The target was a TusA family sulfurtransferase from Streptomyces.

Target sequence: MDATTGADGAVTAVVDAGGEPWERVQALLERRLYDLPPEGLLEVVTVDRHVSAVLPDWCSAAGGTLLATTETADATSFLLRVPARTEPPVTTTDLPEIP

Starting minibinder sequence: QKYFLILFRISGGRYLILDELGSYDRKKAVKRAKKVLKKYLGDDEEEYKKVIKRLEKNIYEYDPDVSYEKAFEKLKKI

Predicted structure:
């Protein structure tokens, strides 16, 4: 929600995925990449080791940039930058048409 | 399974948006959200305390198949 700026400030989104399996996490992340502005920041936090293992490869395949990985005793956190431009599923690529 | 979405306005006119996946009830989602918010706001204890007091008013159960924009239409009016 960029209520006041004409040039958007950074939107910070966090997906706290818990122990959800990769197929669920992937589906949501692909939506969030589409929902966020280009160059936006998205953090993903997971306690599932399989998700942690596959997420970097997914990020690269999706055209994003993995900026940081932080491991704690509880979880692994990935900080991603949304690709500058991607070809999303098209049905709504014309969205910015009208309110 | 339930998904929760939390939206907070933070300093600089920006927003922090949080998806809490796989929470089985609202109480669990709140608990997990507090940990994330502590990470982002913990350096400013006053802001953290204010946000935590309002967390239950700002947390929404939603369908993860709904786009971000549709989930927050009310907040994208400007």
């Amino acid at each position: 929600m960029d209520a006041t700026t004409g040039a958007d400030g950074a939107v910070t989104a966090v997906v706290d995925a818990g122990g959800e399996p990769w197929e669920r996490v992937q589906a949501l992340l692909e939506r969030r990449l589409y929902d966020l502005p280009p160059e936006g920041l998205l953090e993903v936090v997971t306690v599932d080791r399989h998700v942690s293992a596959v997420l970097p490869d997914w990020c690269s395949a999706a055209g994003g940039t993995l900026l940081a990985t932080t491991e704690t005793a509880d979880a692994t956190s990935f900080l991603l930058r949304v690709p500058a431009r991607t070809e999303p599923p098209v049905t709504t690529t014309d969205l910015p048409e009208i309110p | 399974q339930k998904y929760f979405l939390i939206l907070f306005r933070i300093s600089g006119g920006r927003y922090l948006i949080l998806d809490e996946l796989g929470s089985y009830d609202r109480k669990k989602a709140v608990k997990r959200a507090k940990k994330v918010l502590k990470k982002y706001l913990g350096d400013d204890e006053e802001e953290y305390k204010k946000v935590i007091k309002r967390l239950e008013k700002n947390i929404y159960e939603y369908d993860p198949d709904v786009s971000y924009e549709k989930a927050f239409e009310k907040l994208k009016k400007i």

All structures and binding effects described here are computed predictions that only experiments could confirm.

## Candidate 1: L21P

With L21P, in the loop after the binder's second strand, the modelled interface deteriorated sharply. The leucine had nestled among target V15, A17, E20 and L28, while its backbone hydrogen-bonded to that of target D16. Proline lacks an amide hydrogen and restricts the backbone, so it may have disrupted this pairing, although the variant could not be placed reliably enough to tell. The starting design remained the current lead.

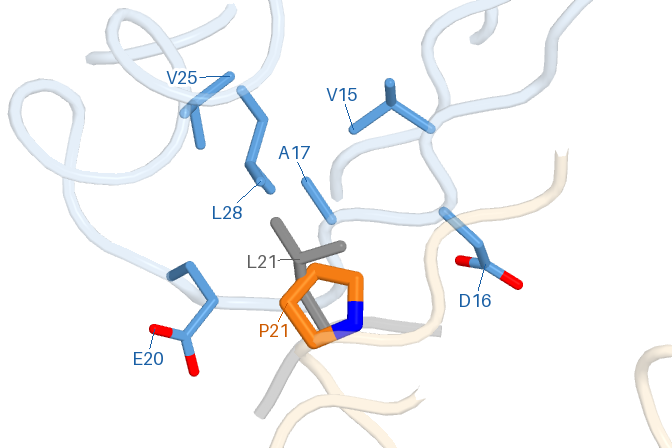
L21P beside target V15, D16, A17, E20, V25 and L28, with the old side chain in gray, the new one in orange and target residues in blue. These views use one predicted model apiece and draw its polar contacts as dashes; the text follows the consensus of the predictions, so the two can differ.

## Candidate 2: L18E

L18E, in the second strand, ranked far lower than the current lead. The leucine had rested against target V14, and no dependable binding arrangement emerged with glutamate. A charged group is costly to bury against valine, which suggested that this position needed a nonpolar side chain.

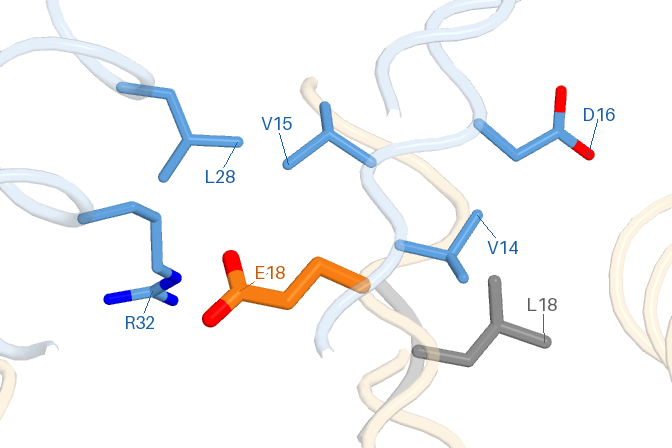
L18E laid onto the earlier design's pose, with target V14, V15, D16, L28 and R32.

## Candidate 3: R14N

The change R14N, early in the second strand, was expected to hurt. The arginine had only grazed target A10, and asparagine made no lasting contact. The binder shifted, bringing its Y3 against target E20 but separating its Y15, L16 and Y40 from target T12. That loosening, which included a backbone hydrogen bond, may have mattered more than the arginine's own contact.

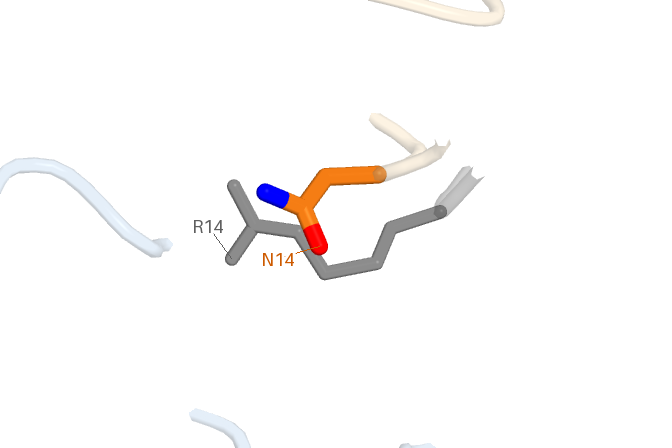
R14N with the old binder laid onto the new pose and no target residue near enough to draw.

## Candidate 4: K76G

K76G, in the binder's third helix, left the ranking essentially unchanged and was not kept. Neither lysine nor glycine engaged the target consistently, so there was little at the interface to gain or lose.

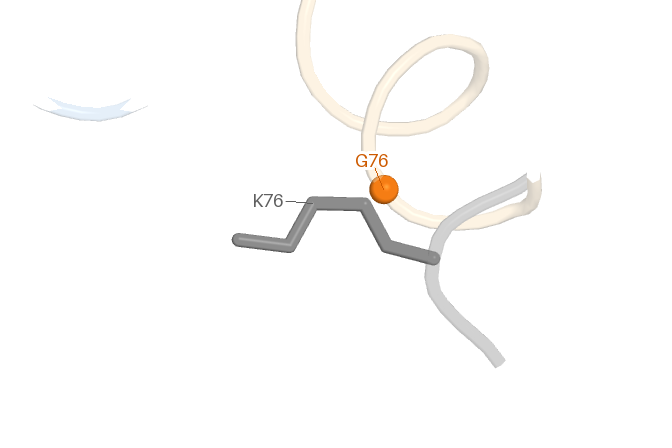
K76G with the old binder laid onto the new pose and no target residue within drawing range.

## Candidate 5: Q1S

The modelled interface improved with Q1S, at the binder's amino terminus. The glutamine had lain against target R24 and hydrogen-bonded to it, whereas serine found no regular partner. As the binder resettled, its Y3 gained packing and a hydrogen bond with target E20, and its L16 met target V11, while some contacts with target T12 and D35 lapsed. Any benefit was probably indirect, and the contacts did not fully explain it. This candidate became the current lead.

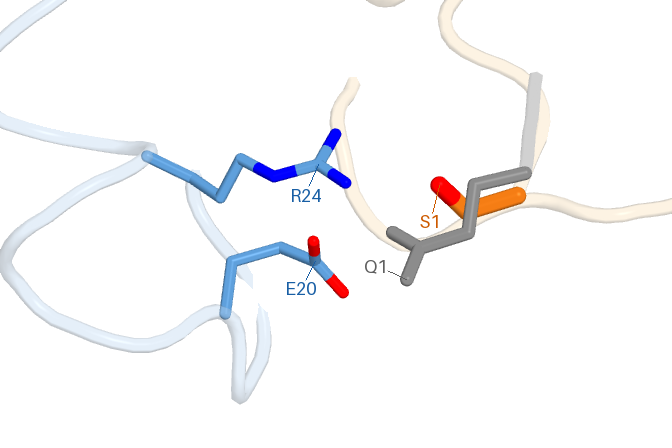
Q1S with target E20 and R24.

## Candidate 6: I17P

The candidate carrying I17P, in the middle of the second strand, was expected to be a much weaker binder. The isoleucine had formed backbone hydrogen bonds with target T12 and V14, pairing the two proteins strand to strand, and had also touched target R32. The variant had no trustworthy placement, plausibly because proline cannot supply the amide hydrogen that such pairing requires.

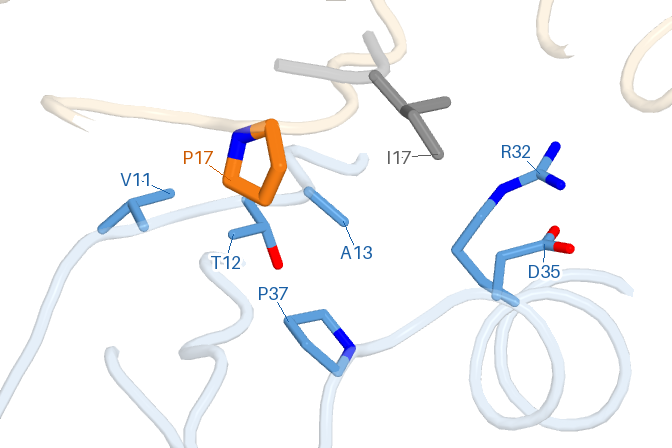
I17P laid onto the earlier design's pose, with target V11, T12, A13, R32, D35 and P37.

## Candidate 7: L21P

Made on the lead containing S1, the loop change L21P ranked far lower. Proline still lay against target A17, E20 and L28, but it lost the leucine's contacts with target V15 and V25. It also touched target D16 without forming the backbone hydrogen bond. Partly filling the site was apparently no substitute for leucine's reach and backbone pairing.

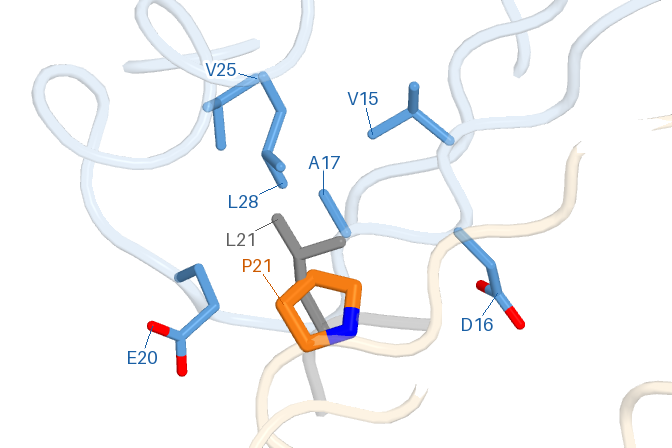
L21P among target V15, D16, A17, E20, V25 and L28.

## Candidate 8: D19G

D19G, in the second strand, was expected to hurt severely. The aspartate had linked two parts of the target, bonding through its backbone to V14 and D16 on the strand while touching L28 and forming a salt bridge with R32 on the helix. No convincing complex was predicted with glycine. Both the missing side chain and the added flexibility of the strand could have contributed.

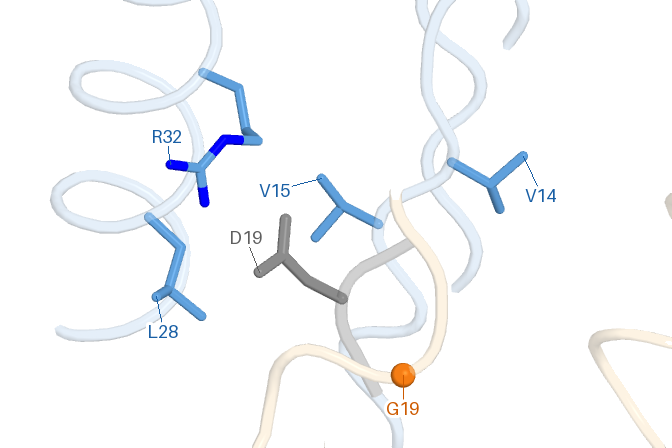
D19G with target V14, V15, L28 and R32.

## Candidate 9: D65A

With D65A, in the loop before the third helix, the design ranked about level with the current lead, and the change was set aside. Alanine gave up a salt bridge to target R24 and put nothing in its place. That charge pair seemed to add little, as often happens when water competes for both partners.

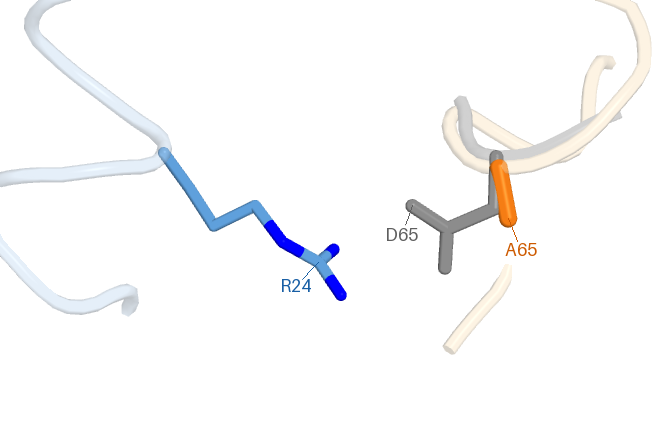
D65A with target R24.

## Candidate 10: Y3E

The modelled interface deteriorated with Y3E, in the first strand. Tyrosine had offered target E20 both a packing surface and a hydrogen bond, while glutamate merely brushed target R24 and may have been repelled by E20. The binder moved, regaining backbone pairing with target T12 but pulling its L16 and Y40 off target V11.

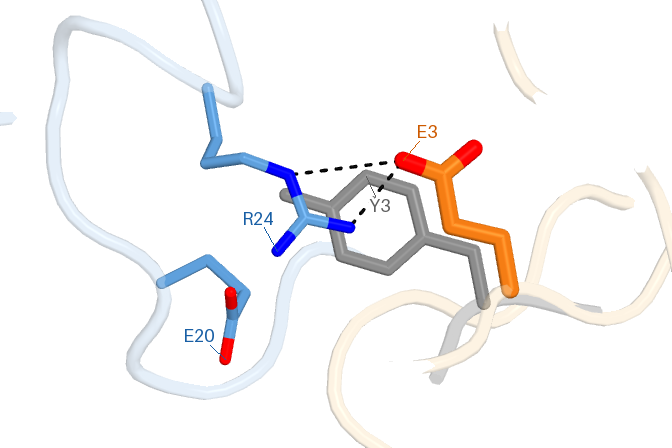
Y3E with target E20 and R24.

## Candidate 11: L18I, K39R, Y60F and P64R

Together, L18I, K39R, Y60F and P64R were expected to give a stronger binder. In the second strand, I18 preserved the nonpolar contact with target V14, using a branched side chain well suited to strands. In the first helix, R39 preserved the salt bridge to target E43. Neither F60 in the third strand nor R64 in the following loop held on to the target.

The binder also shifted, so that its Y15 paired with the backbone of target A10 and leaned on target V11. Binder S1 gained a hydrogen bond to target R24, while binder Y3 and L16 left target E20 and V11, respectively. No single change could be credited, and all four passed into the current lead.

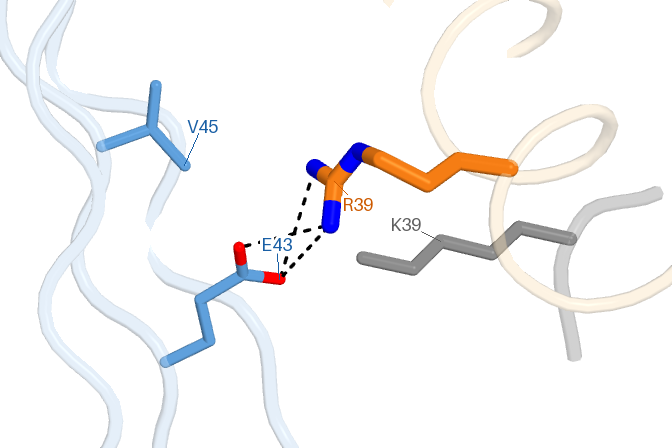
K39R with target E43 and V45.

## Candidate 12: Y15R, D19R, D65S and Y68A

The combination of Y15R, D19R, D65S and Y68A ranked far lower. On the second strand, Y15 had paired with target A10 and T12, and D19 had formed a salt bridge with target R32. Loop residue D65 had come to bridge to target R31, and Y68 in the third helix had covered target A13, R32, D35 and L36.

The variant could not be positioned with confidence. Placing a positive charge near target R32 and removing a broad aromatic contact were both plausible causes, but the effects could not be separated.

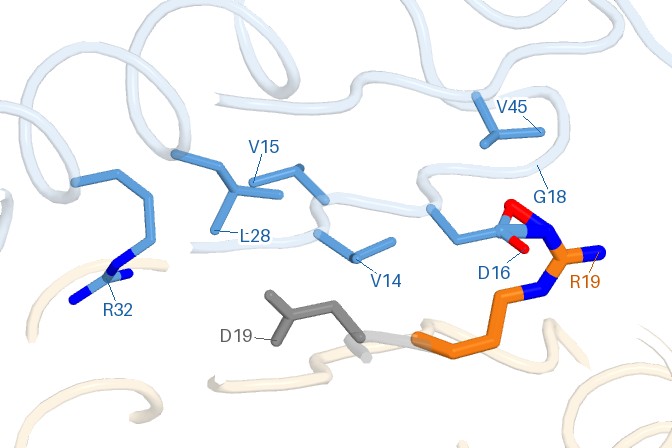
D19R with target V14, V15, D16, G18, L28, R32 and V45.

## Candidate 13: L21Y

A weaker binder was expected from the loop change L21Y. Tyrosine retained the backbone bond to target D16 and added a hydrogen bond to the backbone of target R24, but lost touch with target A17 and V25. Nearby, binder I18 came off target V14 and binder D19 came off target L28. The larger ring seemed to fit less well than leucine and to disturb its neighbours.

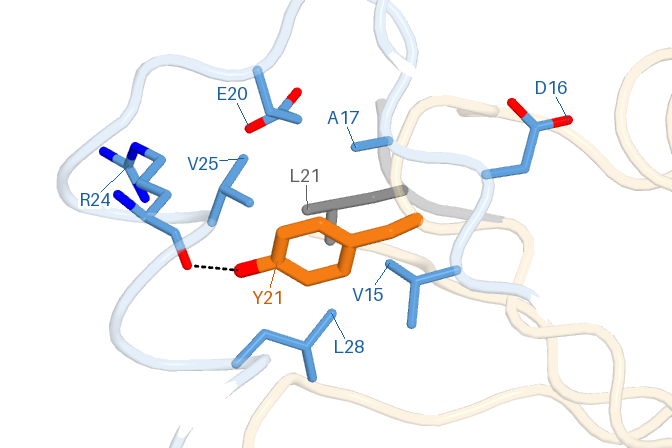
L21Y among target V15, D16, A17, E20, R24, V25 and L28.

## Candidate 14: L16N

L16N, in the second strand, ranked lower than the current lead. Asparagine still touched target T12, but the binder shifted, and its Y15 lost both backbone pairing with target A10 and T12 and packing against target V11. Asparagine favors strands less than leucine does, so this end of the pairing may have frayed.

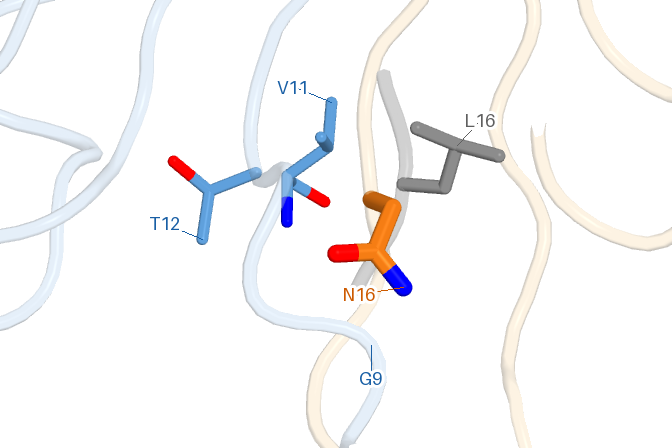
L16N with the old binder laid onto the new pose, beside target G9, V11 and T12.

## Candidate 15: D65L

D65L, in the loop before the third helix, was expected to help. Leucine lay against target L28 and R31 as aspartate had, without the salt bridge to R31. A nonpolar side chain probably suited the target leucine and the hydrocarbon stem of the arginine better. This agreed with the neutral result for D65A on an earlier lead, where the charge had also seemed dispensable. The change was carried into the current lead.

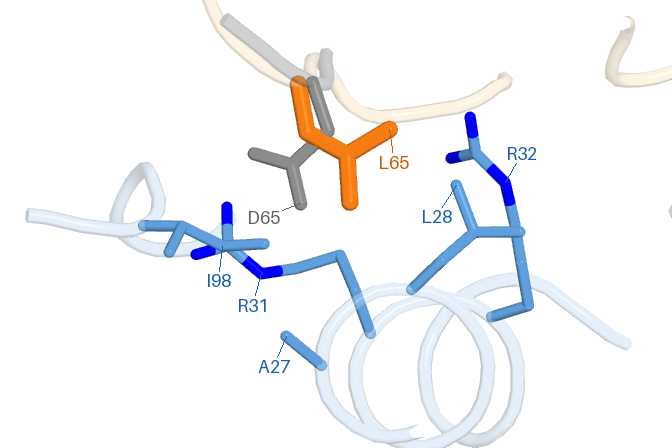
D65L with the old binder laid onto the new pose, beside target A27, L28, R31, R32 and I98.

## Candidate 16: K2R, D19N, L21F and K70Q

Under K2R, D19N, L21F and K70Q, the modelled interface deteriorated greatly. Near the binder's amino terminus, R2 only skimmed target R24, as lysine had. Binder N19 kept the strand pairing but reduced the salt bridge with target R32 to a hydrogen bond. Binder F21 packed broadly yet lost the backbone bond to target D16, and Q70 in the third helix lost a salt bridge to target D94. The binder also shifted, and the blame could not be assigned to any one change.

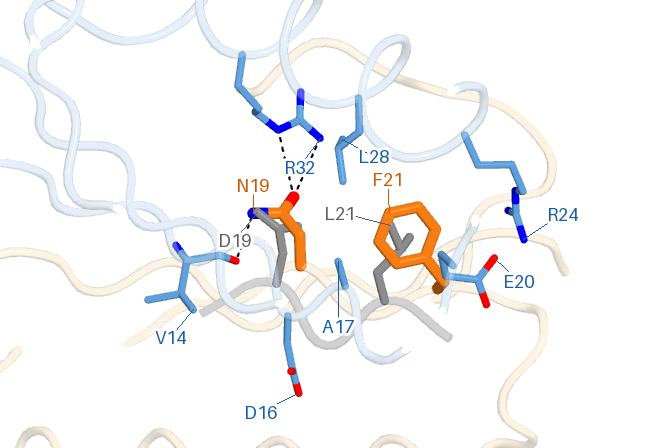
L21F and D19N with target V14, D16, A17, E20, R24, L28 and R32.

## Candidate 17: K70R

K70R, in the third helix, ranked far lower. Although it kept the positive charge, arginine did not reproduce the lysine's salt bridge with target D94, and binder V36 lost contact with target D16. The bridge may have depended on lysine's particular geometry, but these modest differences did not readily explain so large a drop.

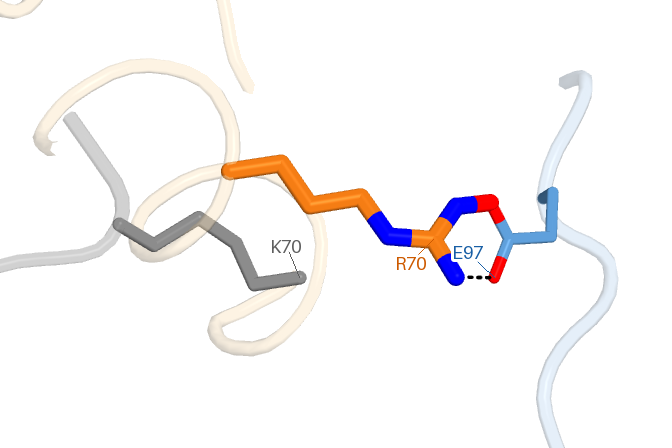
K70R with the old binder laid onto the new pose, beside target E97.

## The final design and what the target favored

Candidate 15 was the best design overall, carrying Q1S, L18I, K39R, Y60F, P64R and D65L. It ranked far higher than the starting design, and its interface was predicted with confidence.

Final sequence: SKYFLILFRISGGRYLIIDELGSYDRKKAVKRAKKVLKRYLGDDEEEYKKVIKRLEKNIFEYDRLVSYEKAFEKLKKI

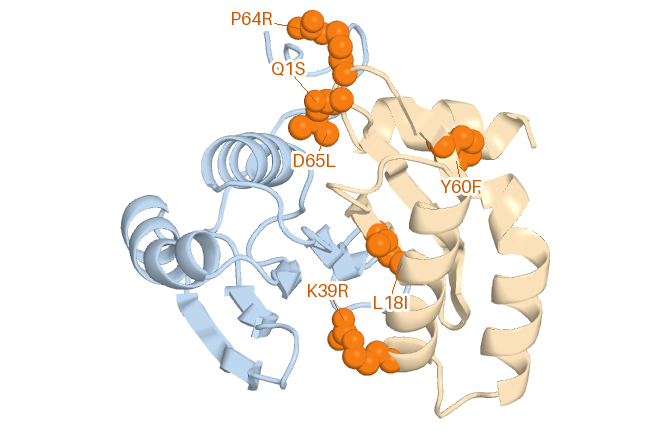
The whole final complex, with the target in pale blue, the binder in pale orange and side chains that differ from the start as orange spheres.

Above all, the predictions favored backbone pairing between binder positions 15, 17, 19 and 21 and the target segment from A10 to D16. Along this stretch they preferred leucine at 16, leucine or isoleucine at 18 against target V14, aspartate at 19 facing target R32, and leucine at 21 beside target A17 and V25.

Around that core, they favored leucine at binder position 65 against target L28 and R31. The best model also kept Y3 near target R24, Y68 across the target helix, R39 and Y40 at target E43, and K70 opposite target D94, although positions 39, 40 and 68 were never tested alone.

The predictions argued against proline at binder positions 17 or 21, glycine at 19, glutamate at 3 or 18, asparagine at 14 or 16, an aromatic ring at 21 and arginine at 70. Overall, they favored an unbroken partner strand, flanked by closely fitting nonpolar side chains and a few well-placed opposite charges.